Student: I'm looking at a 63-residue minibinder against a glyoxalase-like domain protein from Leptospira. These are the two chains, each numbered from its first residue.

Target: MIHHIAIATDHPDLLKIFYDRLPGIEFEKDNLLSDGSIRSTWFRCGEALIMIEREEFRKGPQALVFDAKSSDIKKQIEMQLGDKIEDRTEYTIYLRDPDGNRIGYSSYPNPWTTQ

Starting binder: SRDRLFAPYDGLSPAQFARLMRRLRRDFIRSARRRGRLTPEALALADEILGEIRREYARRRAQ

Backbone model:
Amino acid sequence: MIHHIAIATDHPDLLKIFYDRLPGIEFEKDNLLSDGSIRSTWFRCGEALIMIEREEFRKGPQALVFDAKSSDIKKQIEMQLGDKIEDRTEYTIYLRDPDGNRIGYSSYPNPWTTQ
Amino acid sequence: SRDRLFAPYDGLSPAQFARLMRRLRRDFIRSARRRGRLTPEALALADEILGEIRREYARRRAQ
């Protein structure tokens, strides 16, 4: 079971809005510096945390792919992210965050359909 | 909630906020260029997000 995923970025303000738009991802909290700027911003995906940290960029995994097994979630993804999808397989859609990290949603083992 | 999402900007004056938005865009472009990842798609996404932050800042000040 994954406890958390850490994402390093020079601009957490931008990634914050991007990740908040992702279906199934819930904003948890900001951690601010004394000048009010964002040091880190945290999201939940189920029980796992996604921790977006102000740090020098580090290349992440090949792709971070979330579960999209219900038809409701797939419809929400198509409605909210459809114009940002850059690639598809029979099971999976892919897009990029502002840093170019590859993000996806997969219905595997069932084919991607909206029923 | 949206209230908590945009709360970091509530204490900024319009001038401070405008400076922050310019700095965010400048720093994004510098970082993306340094990494060889400055593409029209990445810039469009960044500008769309900055636009959302600007609109929400203005909306919250009007309330």
């Amino acid at each position: 079971m994954i406890h958390h995923i850490a994402i390093a970025t020079d601009h957490p303000d931008l990634l914050k809005i991007f990740y908040d738009r992702l279906p199934g991802i819930e904003f948890e909290k900001d951690n601010l510096l004394s000048d009010g700027s964002i040091r880190s911003t945290w999201f939940r995906c189920g029980e796992a945390l996604i921790m977006i940290e102000r740090e020098e960029f580090r290349k992440g995994p090949q792709a971070l792919v979330f579960d999209a097994k219900s038809s409701d979630i797939k419809k929400q993804i198509e409605m909210q992210l459809g114009d940002k999808i850059e690639d598809r397989t029979e099971y999976t859609i892919y897009l990029r965050d502002p840093d170019g990290n590859r993000i996806g949603y997969s219905s595997y083992p069932n084919p991607w359909t909206t029923q | 909630s949206r209230d908590r999402l945009f709360a970091p900007y509530d204490g900024l004056s319009p001038a401070q906020f405008a400076r922050l938005m310019r700095r965010l865009r400048r720093d994004f472009i510098r970082s993306a260029r340094r990494r060889g990842r400055l593409t029209p798609e990445a810039l469009a996404l960044a500008d769309e997000i900055l636009g959302e932050i600007r609109r929400e800042y203005a909306r919250r000040r009007a309330q």

Student: What does the binder face on this target?

Tutor: A mixed surface. A target helix offers greasy L14, I17 and F18 among charged D13, K16, D20 and R21. Beside it lie strand residues F27, E28 and L32, and loops carrying H11, D35, I38, R58, P98 and D99. The binder covers this with three helices. Every structure and every verdict on binding here comes from computation; nothing has been measured at the bench.

Student: Trial 1 joins F6L in helix 1 with D27G in helix 2. Will F6L + D27G let the binder engage the target more strongly?

Tutor: No, much less strongly, by prediction, so the starting design stays the incumbent. F6 packs against the target's I17, and D27 only grazes H11. With both swaps, the model no longer places the binder confidently, so there are no new contacts to read, and the pair can't be separated.

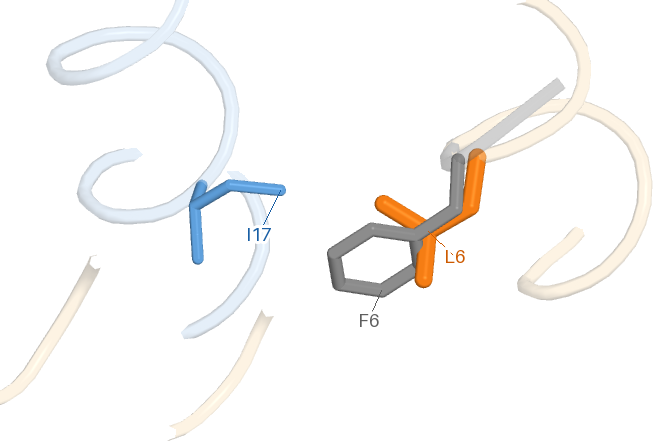
Close-up of F6L near the target's I17, with the old side chain gray, the new one orange and the target blue. Dashes in these pictures mark polar contacts in a single prediction; the text counts only contacts that most of the models share.

Student: Trial 2 is L50K, in helix 3. My colleague thinks this variant binds the target more poorly than the incumbent. Is that true?

Tutor: Yes, your colleague is right, according to the prediction, and the incumbent stays. L50 packs on the target's L14, while K50 hardly meets it. The likely reason is that a charged lysine is a poor partner for a greasy leucine. S31 picks up packing on R58, which doesn't appear to make up for it.

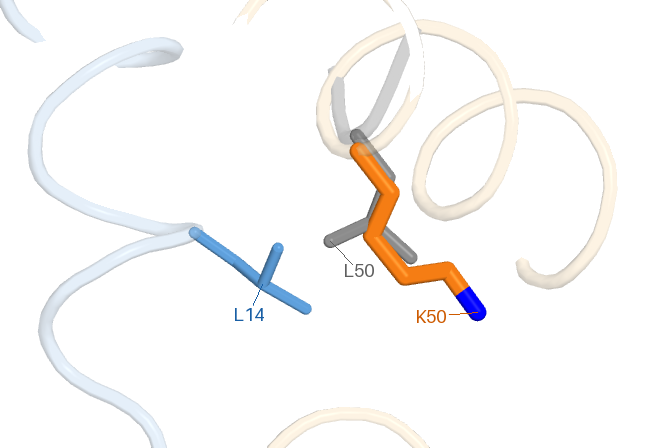
Close-up of L50K beside the target's L14.

Student: Trial 3 is R35D, near the end of helix 2. Does it favour or disfavour binding?

Tutor: It favours binding, the model predicts, and R35D becomes the new incumbent. R35 has a salt bridge with the target's D99, a side-chain H-bond to D99's backbone, and packing on F57. D35 gives all that up and forms a salt bridge with R58 instead. R37 also loses its H-bond to G100's backbone. Perhaps a negative charge suits this spot because R58 is positive, and the binder already has several arginines nearby.

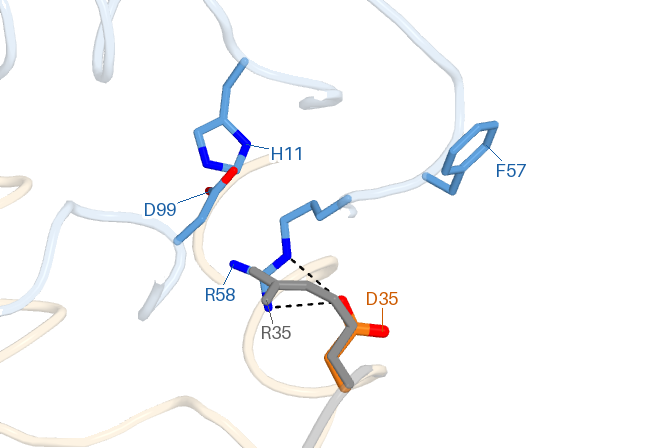
Close-up of R35D among the target's H11, F57, R58 and D99.

Student: Trial 4 puts P8V in helix 1 of that new incumbent. Would you call binding increased, decreased or unchanged?

Tutor: Unchanged, as predicted, so P8 stays. P8 lies lightly against the target's K16, D30, L32 and G36, and V8 does the same while also brushing I38. One small nonpolar side chain replaces another, which probably explains the tie.

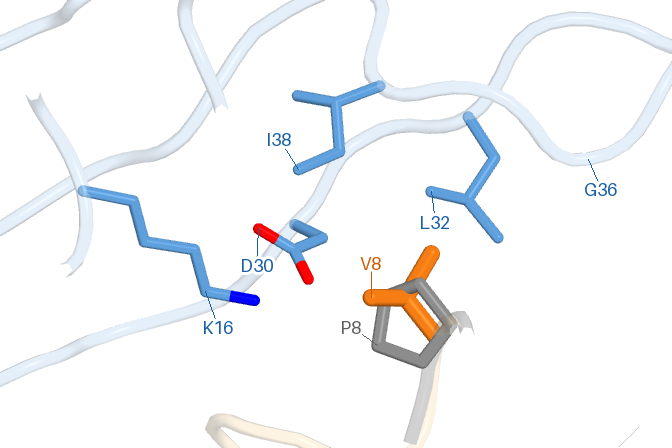
Close-up of P8V near the target's K16, D30, L32, G36 and I38.

Student: Trial 5 is Q16E + D35R, both in helix 2. Is this variant a weaker or stronger partner?

Tutor: Weaker, it appears, and by a wide margin in the prediction; the incumbent keeps D35. Position 16 has no steady target contact before or after. R35 regains its bonds to D99 and its packing on F57, but the salt bridge between D35 and R58 is gone. That fits trial 3, where the opposite swap helps, though Q16E may contribute to the size of the drop.

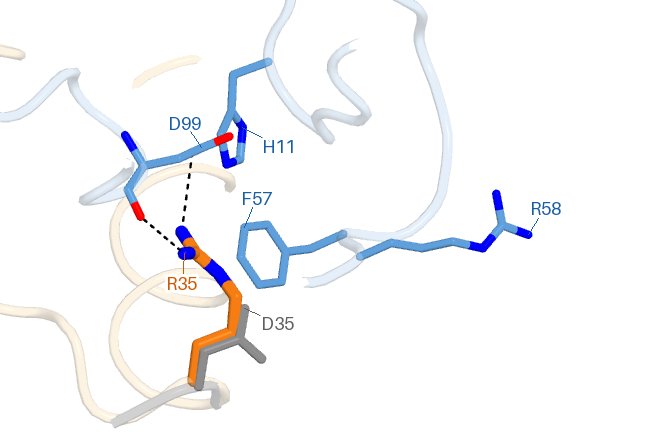
Close-up of D35R among the target's H11, F57, R58 and D99.

Student: Trial 6 is P8V + A42S, the second swap being in helix 3. Is binding lower or higher afterwards?

Tutor: Neither; it is predicted to be essentially the same, and the incumbent stands. V8 again makes only light contacts, and A42's slight touch on the target's P98 disappears with S42. Neither site holds much of the interface, so a tie is unsurprising.

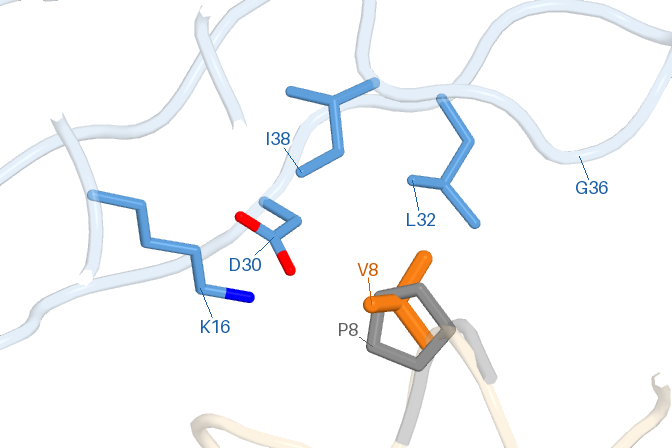
Close-up of P8V, from the paired variant, near the target's K16, D30, L32, G36 and I38.

Student: Trial 7 tries something bulkier, P8F. Will it let the binder engage the target more strongly?

Tutor: No, less strongly, the prediction says, so P8 remains. F8 does gain packing, on L32, G36, S37 and I38, and L45 gains some on K84. But F6 loses its packing on I17, and F28 loses P98. A plausible reading is that the large ring gains its own contacts at its neighbours' expense.

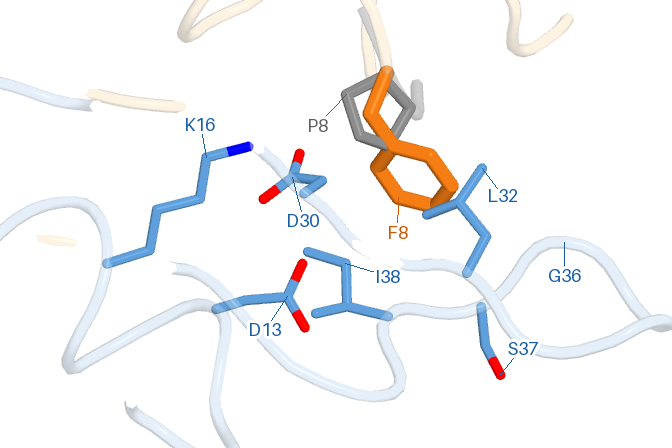
Close-up of P8F with the target's D13, K16, D30, L32, G36, S37 and I38.

Student: Trial 8 is Y9D + L45Q, in helices 1 and 3. My colleague expects poorer binding than the incumbent. Do you agree?

Tutor: Yes, your colleague's view matches the prediction, and the loss is large. The incumbent is kept. Y9 has an H-bond to the target's D13, and L45 packs on F18 and P98. The variant has no reliably modelled pose to compare. D9 would put a negative charge near D13, and Q45 a polar group near greasy F18, but which of them does the harm can't be told.

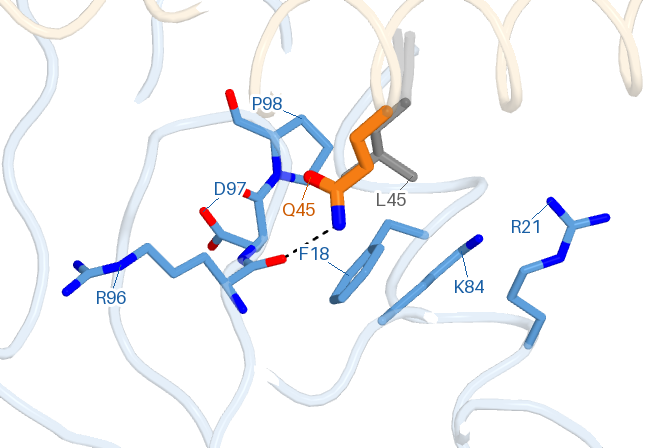
Close-up of L45Q with the target's F18, R21, K84, R96, D97 and P98.

Student: Trial 9 is F28T, in the middle of helix 2. Does it favour or disfavour binding?

Tutor: It does neither, in the prediction, and F28 stays. F28 packs on the target's H11, L14 and P98, whereas T28 keeps only L14. Elsewhere, L24 and D27 pick up packing on H11, and P8 on I38. Those gains may offset the lost aromatic surface.

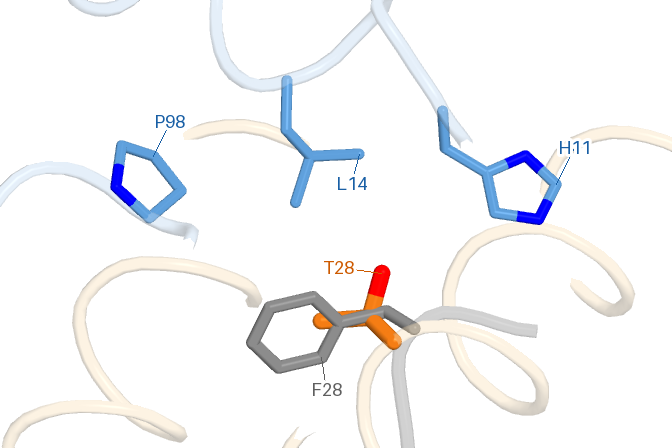
Close-up of F28T beside the target's H11, L14 and P98.

Student: Trial 10 is L5F + F6M, neighbours in helix 1. Is binding increased, decreased or unchanged?

Tutor: Unchanged, by prediction, so L5 and F6 stay. F5 keeps everything L5 has: a backbone H-bond to the target's K16, and packing on K16, I17, D20 and F27. M6 loses steady contact with I17, and R4 loses its contacts with F27 and E28. Against that, Y9 packs on D13 and E52 on I17. The gains and losses may balance, but the pair doesn't show what either swap does alone.

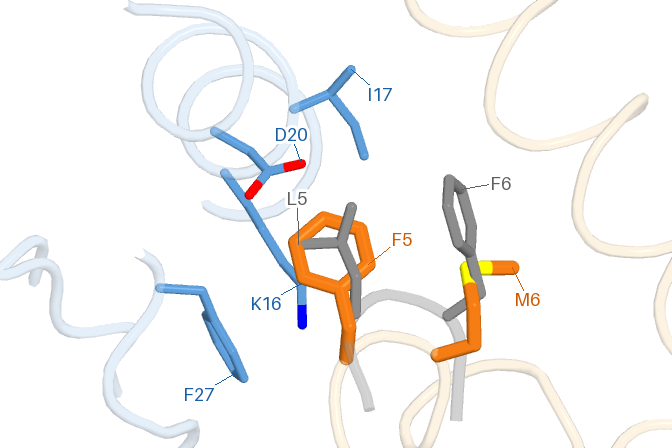
Close-up of L5F and F6M near the target's K16, I17, D20 and F27.

Student: Trial 11 is Y9N + E52F. Is the variant a weaker or stronger partner?

Tutor: Weaker, it appears, and the predicted drop is large; the incumbent holds. Y9 has its H-bond to D13, and E52 a salt bridge with the target's R21. F52 has no charge with which to keep that bridge. Since the model finds no dependable pose, the blame can't be divided.

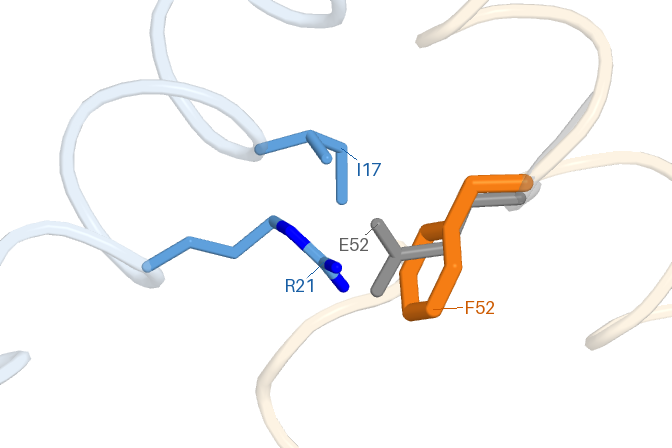
Close-up of E52F near the target's I17 and R21.

Student: Trial 12 is R4L, near the start of helix 1. Is binding lower or higher after it?

Tutor: Neither; the prediction is essentially level, and R4 stays. R4 packs on the target's F27, and its side chain H-bonds to E28's backbone. L4 loses the H-bond but still packs on F27, so the greasy contact may be the part that matters here.

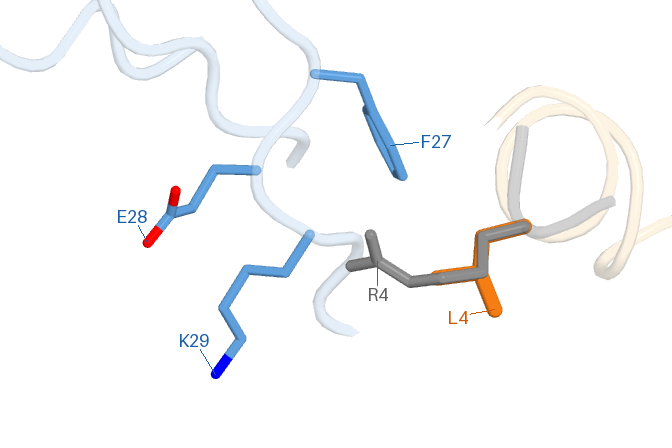
Close-up of R4L near the target's F27, E28 and K29.

Student: Trial 13 is R34V + I49E, in helices 2 and 3. Will it engage the target more strongly?

Tutor: No, less strongly, as modelled, so the incumbent is unchanged. R34 has a salt bridge with the target's D10, and V34 touches nothing steadily. E49 still packs on L14, I17 and F18, as I49 does, but it sets a charge among greasy residues. Either change could cost binding, and this trial doesn't separate them.

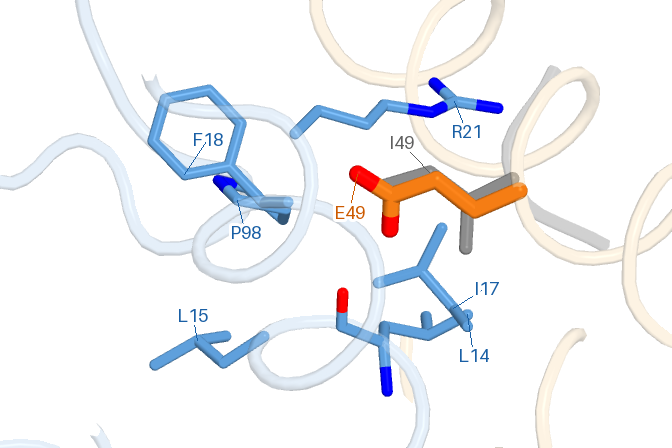
Close-up of I49E with the target's L14, L15, I17, F18, R21 and P98.

Student: Trial 14 is L20R in helix 2 plus R37T in the loop after it. My colleague thinks this one binds more poorly than the incumbent. Is that so?

Tutor: No, it is predicted to bind more strongly, and L20R + R37T joins R35D in the new incumbent. L20 has no steady target contact, while R20's side chain H-bonds to the backbone of the target's D35. R37 only brushes the target, whereas T37 H-bonds to R58. R34 loses its salt bridge with D10, so the new polar contacts presumably outweigh it. The two swaps come together, so neither can claim the gain.

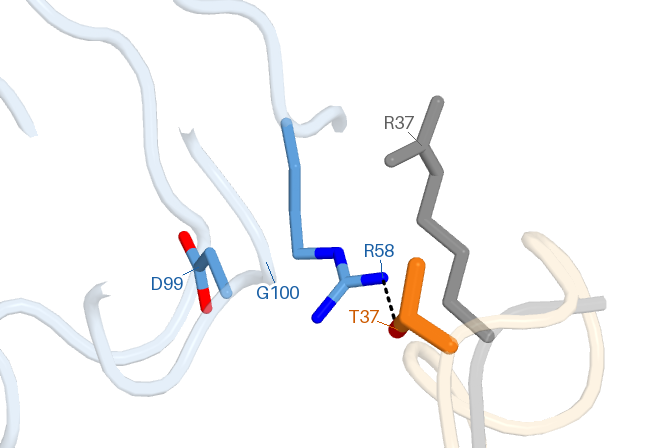
Close-up of R37T near the target's R58, D99 and G100.

Student: Trial 15 is P8G + R20P. Does it favour or disfavour binding?

Tutor: It disfavours binding, strongly, in the prediction, and the incumbent stays. P8 now packs on L32, and G8 has no side chain to do so. P20 can't replace R20's H-bond to D35. R34 recovers its salt bridge with D10, evidently without rescuing the design. The share of each swap is unknown.

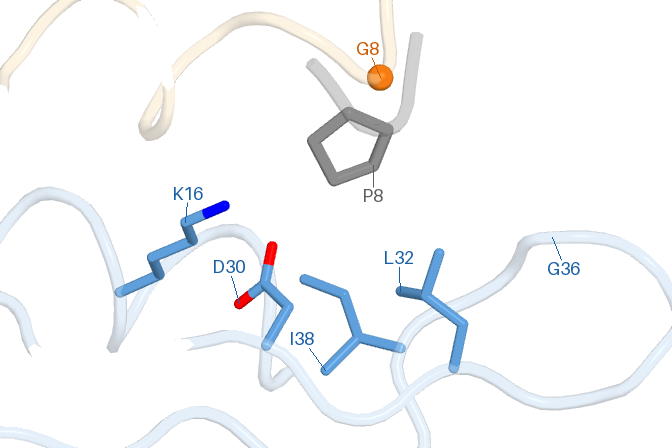
Close-up of P8G with the target's K16, D30, L32, G36 and I38.

Student: Trial 16 returns to P8V, now on this incumbent. Is binding increased, decreased or unchanged?

Tutor: Unchanged, the model predicts again, and P8 stays. Both P8 and V8 pack on L32, so one compact nonpolar group seems to serve as well as the other.

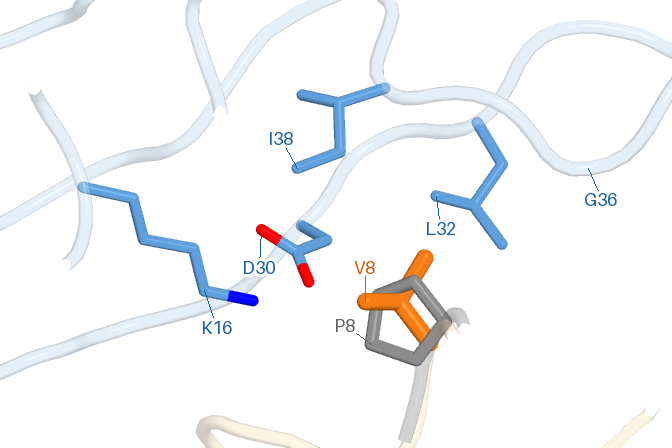
Close-up of P8V, on the later incumbent, near the target's K16, D30, L32, G36 and I38.

Student: Trial 17 is L5A. Is that a weaker or stronger partner?

Tutor: Weaker, it appears, with a large predicted loss, so L5 stays. The backbone H-bond to K16 survives, as does packing on F27, but A5 loses K16, I17 and D20. Alanine is probably too small to fill the space. F6 also loses I17, and R20 its H-bond to D35.

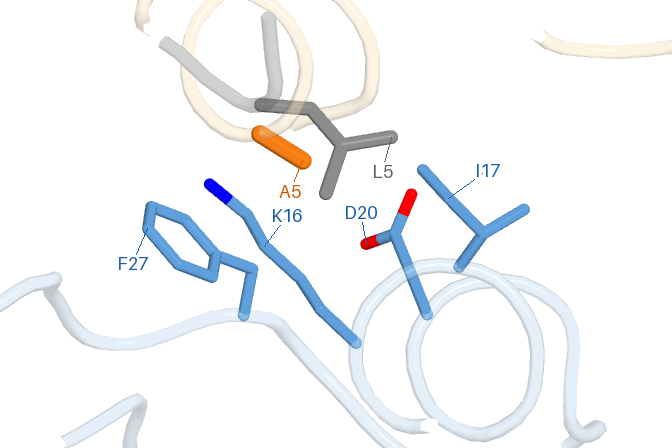
Close-up of L5A near the target's K16, I17, D20 and F27.

Student: Trial 18 is F6L by itself. Is binding lower or higher?

Tutor: Lower, by prediction, and the incumbent keeps F6. L6 only skims K16 and I17, where F6 packs on I17. R34 regains D10, but R20 loses its H-bond to D35 and P8 its packing on L32. Leucine's smaller, non-aromatic side chain may simply cover I17 less well.

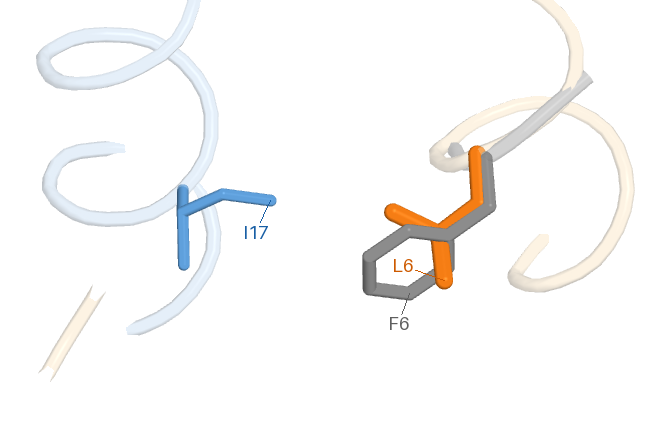
Close-up of F6L, as a single swap, near the target's I17.

Student: So which design finishes best?

Tutor: The incumbent from trial 14, the starting binder with R35D, L20R and R37T. It is predicted to bind far better than the start.

Final binder: SRDRLFAPYDGLSPAQFARRMRRLRRDFIRSARRDGTLTPEALALADEILGEIRREYARRRAQ

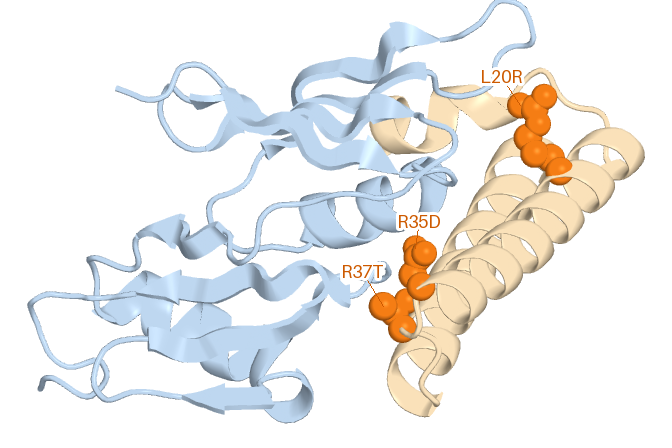
The whole final complex, target pale blue and binder pale orange, with the side chains that differ from the start as orange spheres.

Student: What does this target want from a binder, then?

Tutor: The predictions favor a greasy core against L14, I17, F18 and F27. Position 5 needs a sizeable nonpolar side chain: alanine costs a lot, while phenylalanine is tolerated alongside F6M. Position 6 prefers phenylalanine to leucine, though methionine passes when paired with L5F. Position 50 should stay greasy, since lysine hurts. L45 and I49 pack on the same patch, but their polar replacements are tested only in pairs, so caution there is reasonable rather than proven.

Around that core, charge should match charge. An acid at position 35 suits R58 better than an arginine reaching for D99, the clearest polar lesson here. E48 and E52 pair with R21, and Y9 bonds to D13; swaps at 9 and 52 fare badly, but never alone. R20 and T37 help as a pair.

Some positions are forgiving. Position 8 accepts proline or valine but not bulky phenylalanine, and glycine fails only in company with R20P. R4L and F28T are roughly neutral. So avoid charge against the greasy patch, shrinking position 5 and crowding position 8, and treat all of this as a set of predictions still to be tested.